The target is magnesium-dependent phosphatase 1.

Target sequence: MAKPKLIVFDLDYTLWPFWVDTHVDPLPQGQKWRRGLQLGVASRTGEVSGANQLLSLYNLNQYLSLKEIYPGSKVTHFNKLKADSGVQFSEMMFFDDEQRNITDVSRLGVHCVLVPNGVTMKLIREELVKFSQRRPVT

Starting binder: ESLFTQFVRTRRAQLRAEIAAARSPARRRRLERNLAELEELNRRFIARGGTDEPLLSGRFFREVLLVAG

This is the structural model for those sequences.
Amino acid sequence: MAKPKLIVFDLDYTLWPFWVDTHVDPLPQGQKWRRGLQLGVASRTGEVSGANQLLSLYNLNQYLSLKEIYPGSKVTHFNKLKADSGVQFSEMMFFDDEQRNITDVSRLGVHCVLVPNGVTMKLIREELVKFSQRRPVT
Amino acid sequence: ESLFTQFVRTRRAQLRAEIAAARSPARRRRLERNLAELEELNRRFIARGGTDEPLLSGRFFREVLLVAG
């Protein structure tokens, strides 16, 4: 079964801090990324410092292999993600609540999922099945 | 008190200090936009009842790695 090698999450204002304010018990440190899978974030926020402070506060950096946080078209973000990871666009999955980002990034060949109401594990499982059965092509 | 509320309080203070120290109108306007973004973020959090939804928590990302790996 084909699986994505990189899953990217949007952190823009409609997704990132409005989903979670969690008092988290410490999670195990030192777990390695699974071979063949990386997680990343792509955000167009101008509040780069604030976004990074929030990621640190929730101890999320340990799970993220790649971060692209700066204003501009997400085509720029995804070109950098490809260059830094070596993963092909057709091997990436991306979740974002804004149609313009979905339109732009899907044209690169990335499996994009529009999530106007946020991401759930149910949705993740469903999209993994779609990814394995059919290559996301527009 | 939630971690998000703590973050907002800290970041607001930092942005206000940078705005007060800004020497150019362009920098001041950018910082003011960033502060407005922070306040909108906080309003949305409050409007959702301040619910701890684990979509972008460490537990969520760990589960994604387990399921997709």

All structures and effects on binding described here are computed predictions, not measurements.

## Mutant 1: R44S and E53Q

Is pairing R44S with E53Q bad news for binding?

Prediction: Neither good nor bad, so the starting binder remains the reference, the best design so far on which each mutant is built.

Both binder positions sit at the fringe of the interface. R44 in helix 2 grazes target Y13, and E53 in helix 3 grazes target W19 and V20. Both replacements also brush target P17, and Q53 brushes target F18, but such faint contacts seem to matter little.

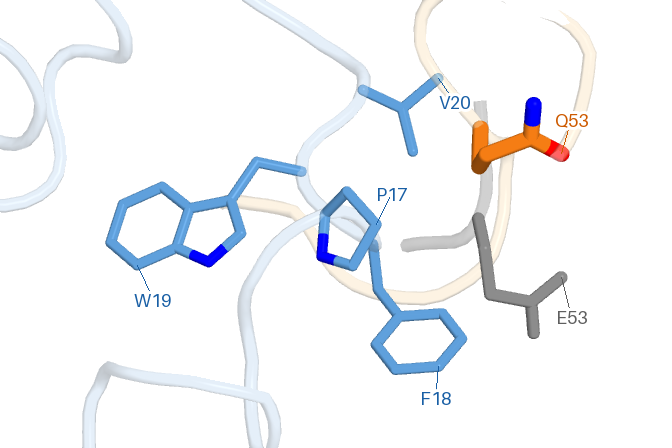
E53Q beside target P17, F18, W19 and V20, with the old side chain gray, the new one orange and target residues blue. Throughout, dashed lines are the polar contacts of just the one model drawn; the discussion ignores those that don't recur across predictions.

## Mutant 2: E63F

How would binding shift if the binder took on E63F?

Prediction: It would probably strengthen, and this mutant becomes the reference.

In binder helix 4, E63 lies against target M121 and forms a salt bridge with target R125. Phenylalanine gives up the charge pairing but contacts both residues, plus target L27 and I124. Covering this largely nonpolar patch plausibly repays the lost salt bridge. Elsewhere, binder D52 gains a hydrogen bond to target Y58.

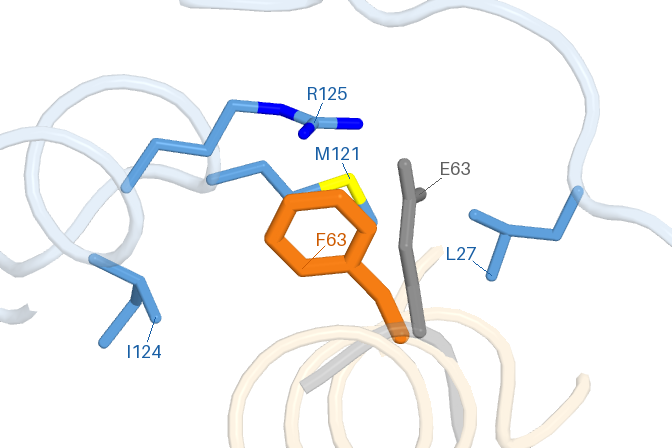
E63F with target L27, M121, I124 and R125.

## Mutant 3: F45Y and L56Y

Would I regret ordering F45Y with L56Y?

Prediction: Probably; binding is expected to worsen, so the reference stays.

Either ring at binder position 45 rests on target P17. In helix 3, the tyrosine replacing L56 trades target Y58 for L15, W16 and L60, while binder D52 loses its hydrogen bond and packing with Y58. That looser hold on Y58 may be the cost, though neither mutation is tested alone.

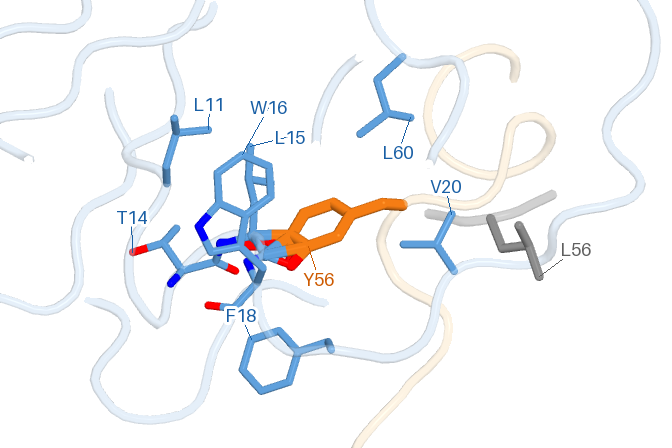
L56Y near target L15, W16 and L60, with the old binder laid onto the new pose.

## Mutant 4: L3F

Would L3F disrupt binding to the target?

Prediction: Yes, modelled binding weakens, and the reference keeps its leucine.

Near the start of binder helix 1, both side chains lean on target L57, so the larger ring finds no new partner. Far along the chain, binder L66 loses touch with target P28. These contacts do not clearly explain the decline.

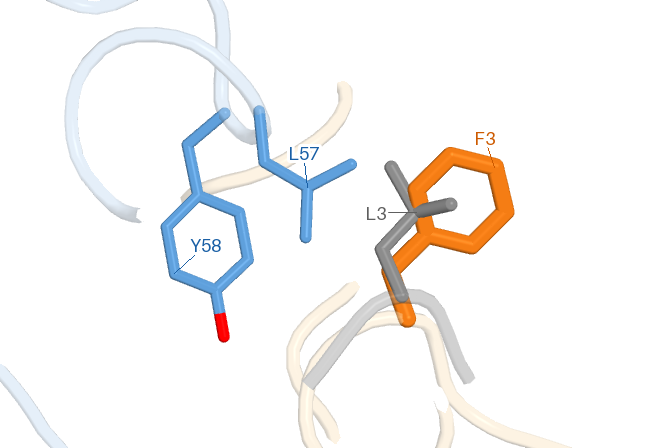
L3F beside target L57 and Y58.

## Mutant 5: F60S and G69L

Is F60S together with G69L bad news for binding?

Prediction: Yes, very bad news. Neither is kept.

The mutant cannot be placed reliably on the target. In the reference, F60 of binder helix 4 nestles among target F9, L15, V119, M121 and I124, whereas the binder's terminal G69 only skims the surface. A small, polar serine could not fill that hydrophobic pocket, making F60S the likelier cause, although G69L may contribute.

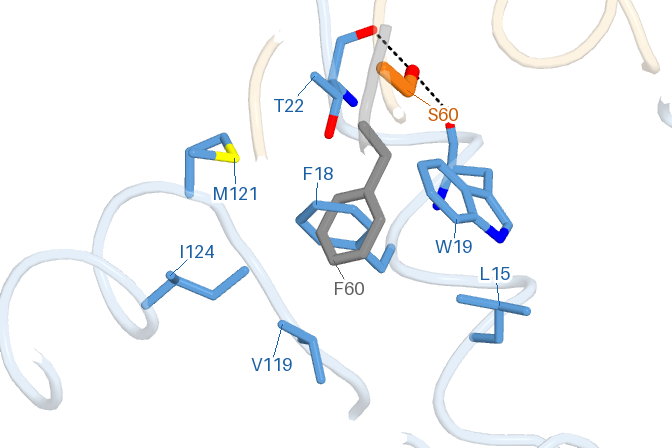
F60S with target L15, V119, M121 and I124.

## Mutant 6: F7Y and L55M

How would binding respond to F7Y and L55M?

Prediction: It would likely strengthen, and both mutations enter the reference.

In binder helix 1, tyrosine keeps the ring's packing against target G50 and L54, gives up Q53, and adds a hydrogen bond to the G50 backbone. In helix 3, the flexible methionine stays on target Y58 and exchanges target W16 for L15. The hydrogen bond is an appealing explanation, but either mutation could be responsible.

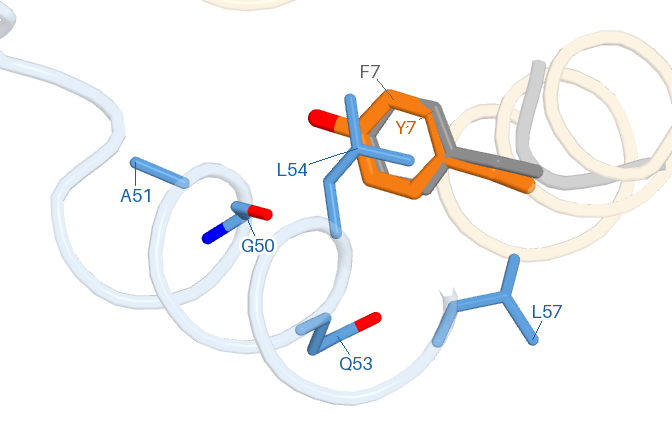
F7Y beside target G50, Q53 and L54.

## Mutant 7: R44P

Is R44P something I'd regret ordering?

Prediction: Probably; computed binding gets far worse, and the reference stands.

Binder R44 rests against target Y13 in the reference, while the proline mutant has no dependable bound structure. Serine was tolerated here alongside E53Q, so losing arginine is unlikely to be the whole story. Proline lacks the backbone NH needed for helical hydrogen bonding and probably distorts helix 2.

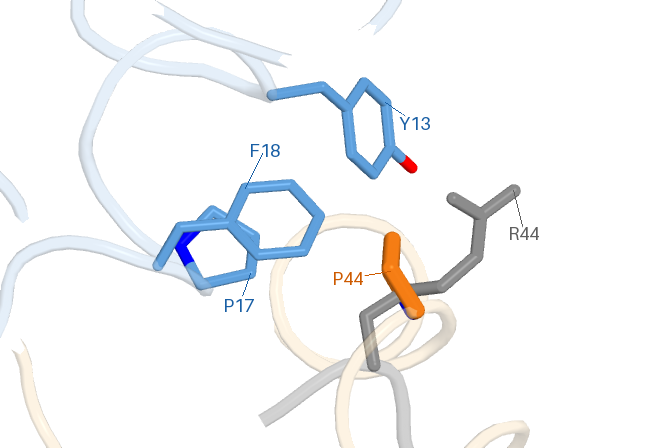
R44P near target Y13, P17 and F18.

## Mutant 8: Y7F and L56N

Would Y7F with L56N disrupt binding?

Prediction: Yes, severely, so both are set aside.

Returning binder position 7 to phenylalanine removes the hydrogen bond to target G50. Asparagine at binder position 56 leaves target Y58 and only grazes target D21, and binder D52 also stops packing against Y58. The result fits a useful role for the tyrosine hydroxyl, but asparagine, a poor helix former, may also unsettle helix 3.

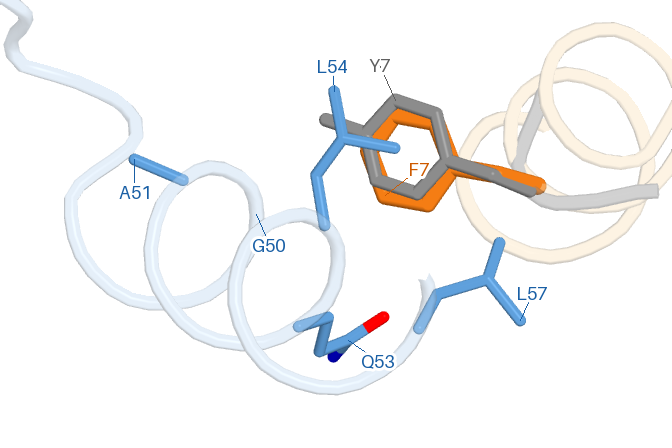
Y7F beside target G50, Q53 and L54.

## Mutant 9: F63S

May I ask whether F63S is bad news for binding?

Prediction: Yes, it is, and F63 stays in the reference.

The binder's ring spans target L27, M121, I124 and R125, while serine reaches only M121. Neighbouring binder V64 also loses target I124. Phenylalanine has now outperformed both glutamate and serine in single mutations, suggesting that this patch rewards broad nonpolar coverage.

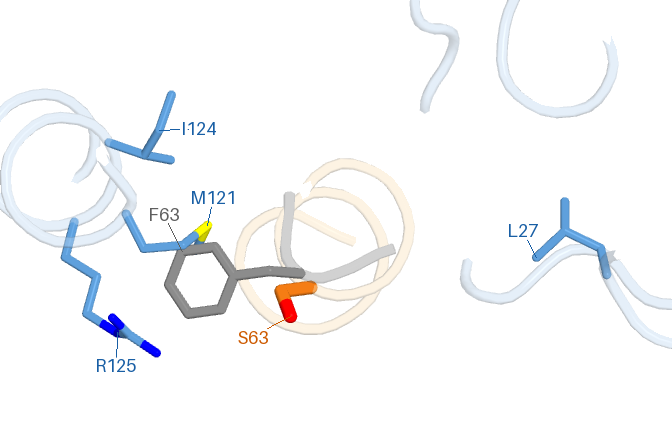
F63S with target L27, M121, I124 and R125.

## Mutant 10: L56Q and L66A

How would binding shift with L56Q and L66A?

Prediction: It would probably strengthen, and this pair joins the reference.

Both mutations lighten existing contacts. Binder L56 presses on target Y58, which glutamine merely brushes. In helix 4, L66 meets target P28 and Q31, whereas alanine just skims L27 and Q31. Binder F4 gains target W16, perhaps because the binder settles differently, but the contacts offer no clear reason for the gain.

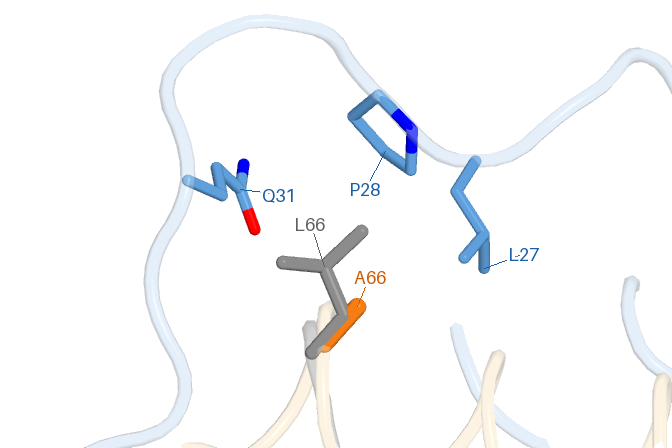
L66A near target L27, P28 and Q31.

## Mutant 11: G58L and F61Y

Would I regret ordering G58L with F61Y?

Prediction: Probably; expected binding falls sharply, and neither is carried forward.

F61 of binder helix 4 sits among target F9, L15, L60, Y63 and L64. Tyrosine retains only Y63 and picks up target L39, suggesting that its hydroxyl suits the oily pocket poorly. Leucine at binder position 58 packs more closely on target Y63, but replacing a loop glycine may strain the backbone, so the cause is uncertain.

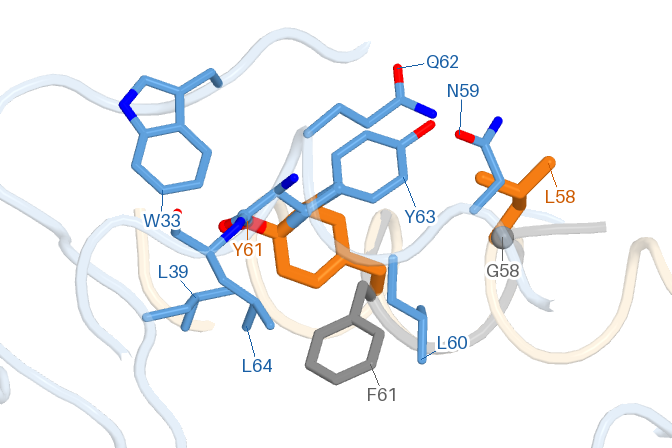
F61Y and G58L with target L39, L60, Y63 and L64.

## Mutant 12: Y7E and F45I

Would Y7E plus F45I disrupt binding?

Prediction: Yes, drastically. The reference is unchanged.

No trustworthy pose emerges, so only the old contacts can guide us. Binder Y7 covers target G50 and L54 and hydrogen bonds to G50, while binder F45 lies on target P17. Glutamate would bring a charge to a mostly nonpolar spot, and isoleucine would remove a flat ring from against the proline. Either could hurt.

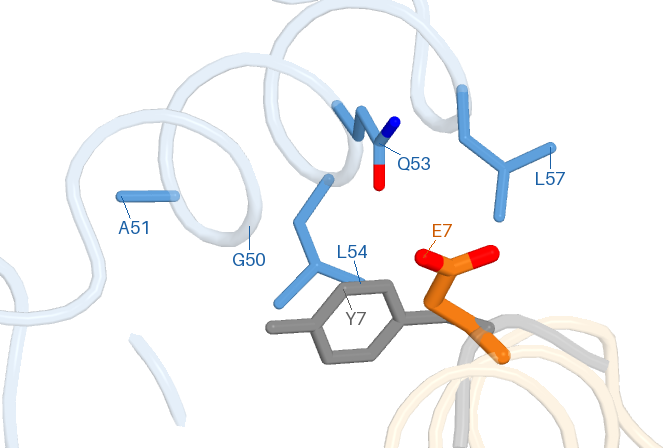
Y7E near target G50, Q53 and L54.

## Mutant 13: N34E and E40A

Are N34E and E40A bad news for binding?

Prediction: Yes, binding looks far weaker, and both are dropped.

In binder helix 2, N34 hydrogen bonds to target E47. Glutamate instead sets one negative charge beside another. The binder shifts, and its D52 loses hold of target Y58. Binder E40 only brushes target Y13 and alanine has no lasting contact, so repulsion from E47 is the more plausible cause.

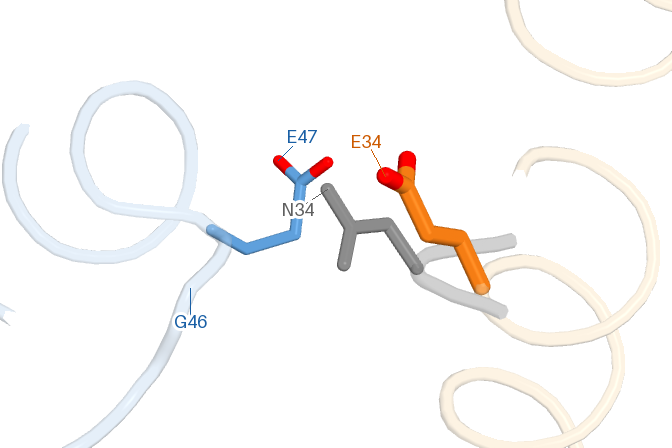
N34E beside target G46 and E47.

## Mutant 14: E40L and L41V

How would binding shift if the binder took on E40L and L41V?

Prediction: It would likely weaken greatly, so the reference holds.

L41 in binder helix 2 reaches target D12, Y13, W16 and P17, while the shorter valine keeps only Y13 and P17. Binder position 40 hardly meets target Y13 with either side chain. Valine's reduced reach and lower helix preference may explain the loss, though E40L cannot be cleared.

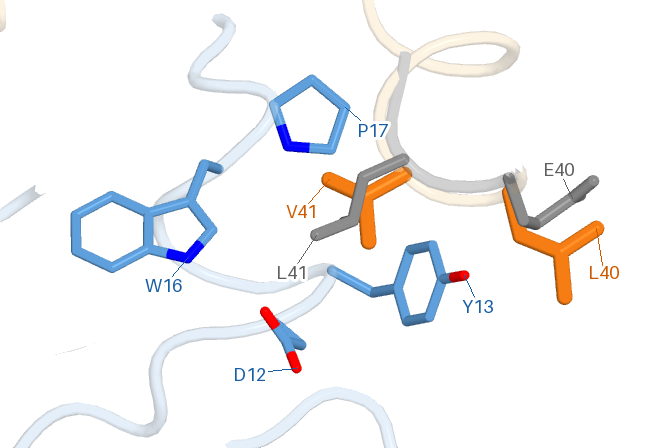
L41V and E40L with target D12, Y13, W16 and P17.

## Mutant 15: G58Q and F61R

Is G58Q with F61R an order I'd regret?

Prediction: Probably; modelled binding is much worse, and the pair is discarded.

Of the target pocket around binder F61, arginine contacts only Y63, and glutamine at binder position 58 finds no steady partner. The pose changes, with binder F60 losing target F9. Burying a charge is costly, which may keep arginine out of the pocket, but the loop glycine is again lost too.

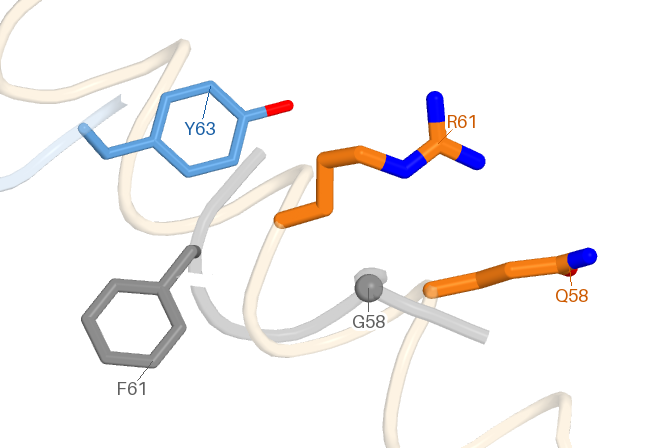
F61R and G58Q near target Y63, with the old binder laid onto the new pose.

## Mutant 16: R59M and F61R

Would F61R disrupt binding when paired with R59M?

Prediction: Yes, though less severely than with G58Q. The reference stays.

Binder R61 hydrogen bonds to target Y63 but again misses the rest of the pocket. The binder moves, and its position 59 trades target M121 for W19, D21, T22 and V24. The new contacts, or keeping binder G58, may soften the loss.

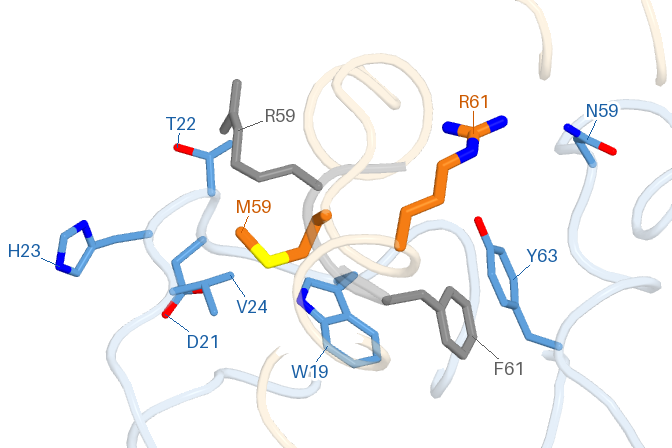
F61R and R59M near target W19, D21, T22, V24 and Y63, with the old binder laid onto the new pose.

## Mutant 17: F4W and P54L

Is combining F4W and P54L bad news for binding?

Prediction: Yes, it is, and neither is adopted.

Tryptophan preserves binder F4's contacts with target W16, P17 and L54 and adds a backbone hydrogen bond to target Y58. In binder helix 3, however, replacing P54 abandons target W19, V20 and T22 for M121. That loss may outweigh the added bond, although the two effects cannot be separated.

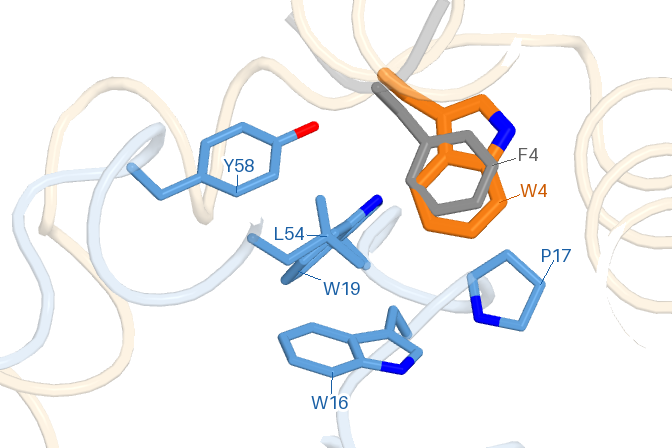
F4W among target W16, P17, L54 and Y58.

## Mutant 18: D52F and F63I

How would binding respond to D52F and F63I?

Prediction: It would likely weaken a great deal, so both are left out.

The binder's loop residue D52 hydrogen bonds to target Y58, whereas phenylalanine there makes no stable contact. Isoleucine at binder position 63 keeps target M121 but misses I124 and R125, suggesting that shape matters as well as hydrophobicity. Both losses may contribute.

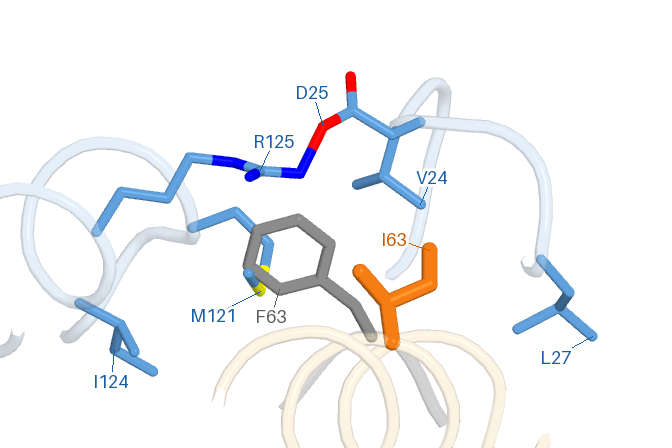
F63I with target L27, M121, I124 and R125.

## What the predictions favor

The best design is mutant 10, which carries F7Y, L55M, L56Q, E63F and L66A and is predicted to bind far better than the start.

Final binder: ESLFTQYVRTRRAQLRAEIAAARSPARRRRLERNLAELEELNRRFIARGGTDEPMQSGRFFRFVLAVAG

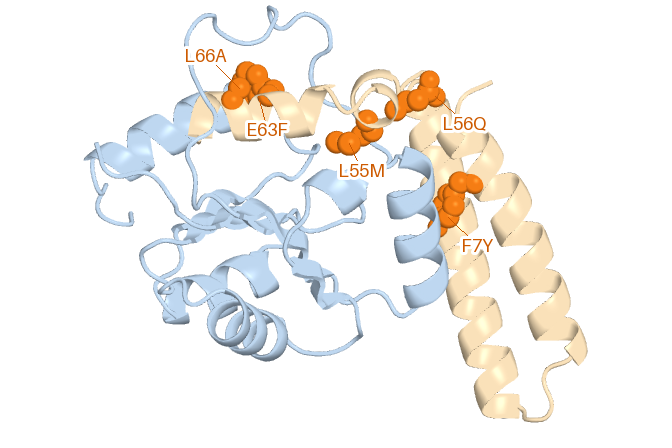
The final complex, with the target pale blue, the binder pale orange and side chains that differ from the start as orange spheres.

The predictions favor phenylalanines at binder positions 60, 61 and 63, covering the hydrophobic surface around target F9, L15, L60, M121 and I124. The evidence is cleanest at 63, since the other two change only in pairs.

Elsewhere on the binder, they favor leucine at 3 and 41, proline at 54, and well-placed hydrogen bonds: Y7 to target G50, N34 to target E47, and D52 to target Y58. Most of these preferences also rest on paired mutations. Binder positions 56 and 66 do not appear to need large hydrophobic side chains.

They argue against polar or charged replacements for the helix 4 phenylalanines, a negative charge facing target E47, proline within helix 2, and added bulk at binder position 3.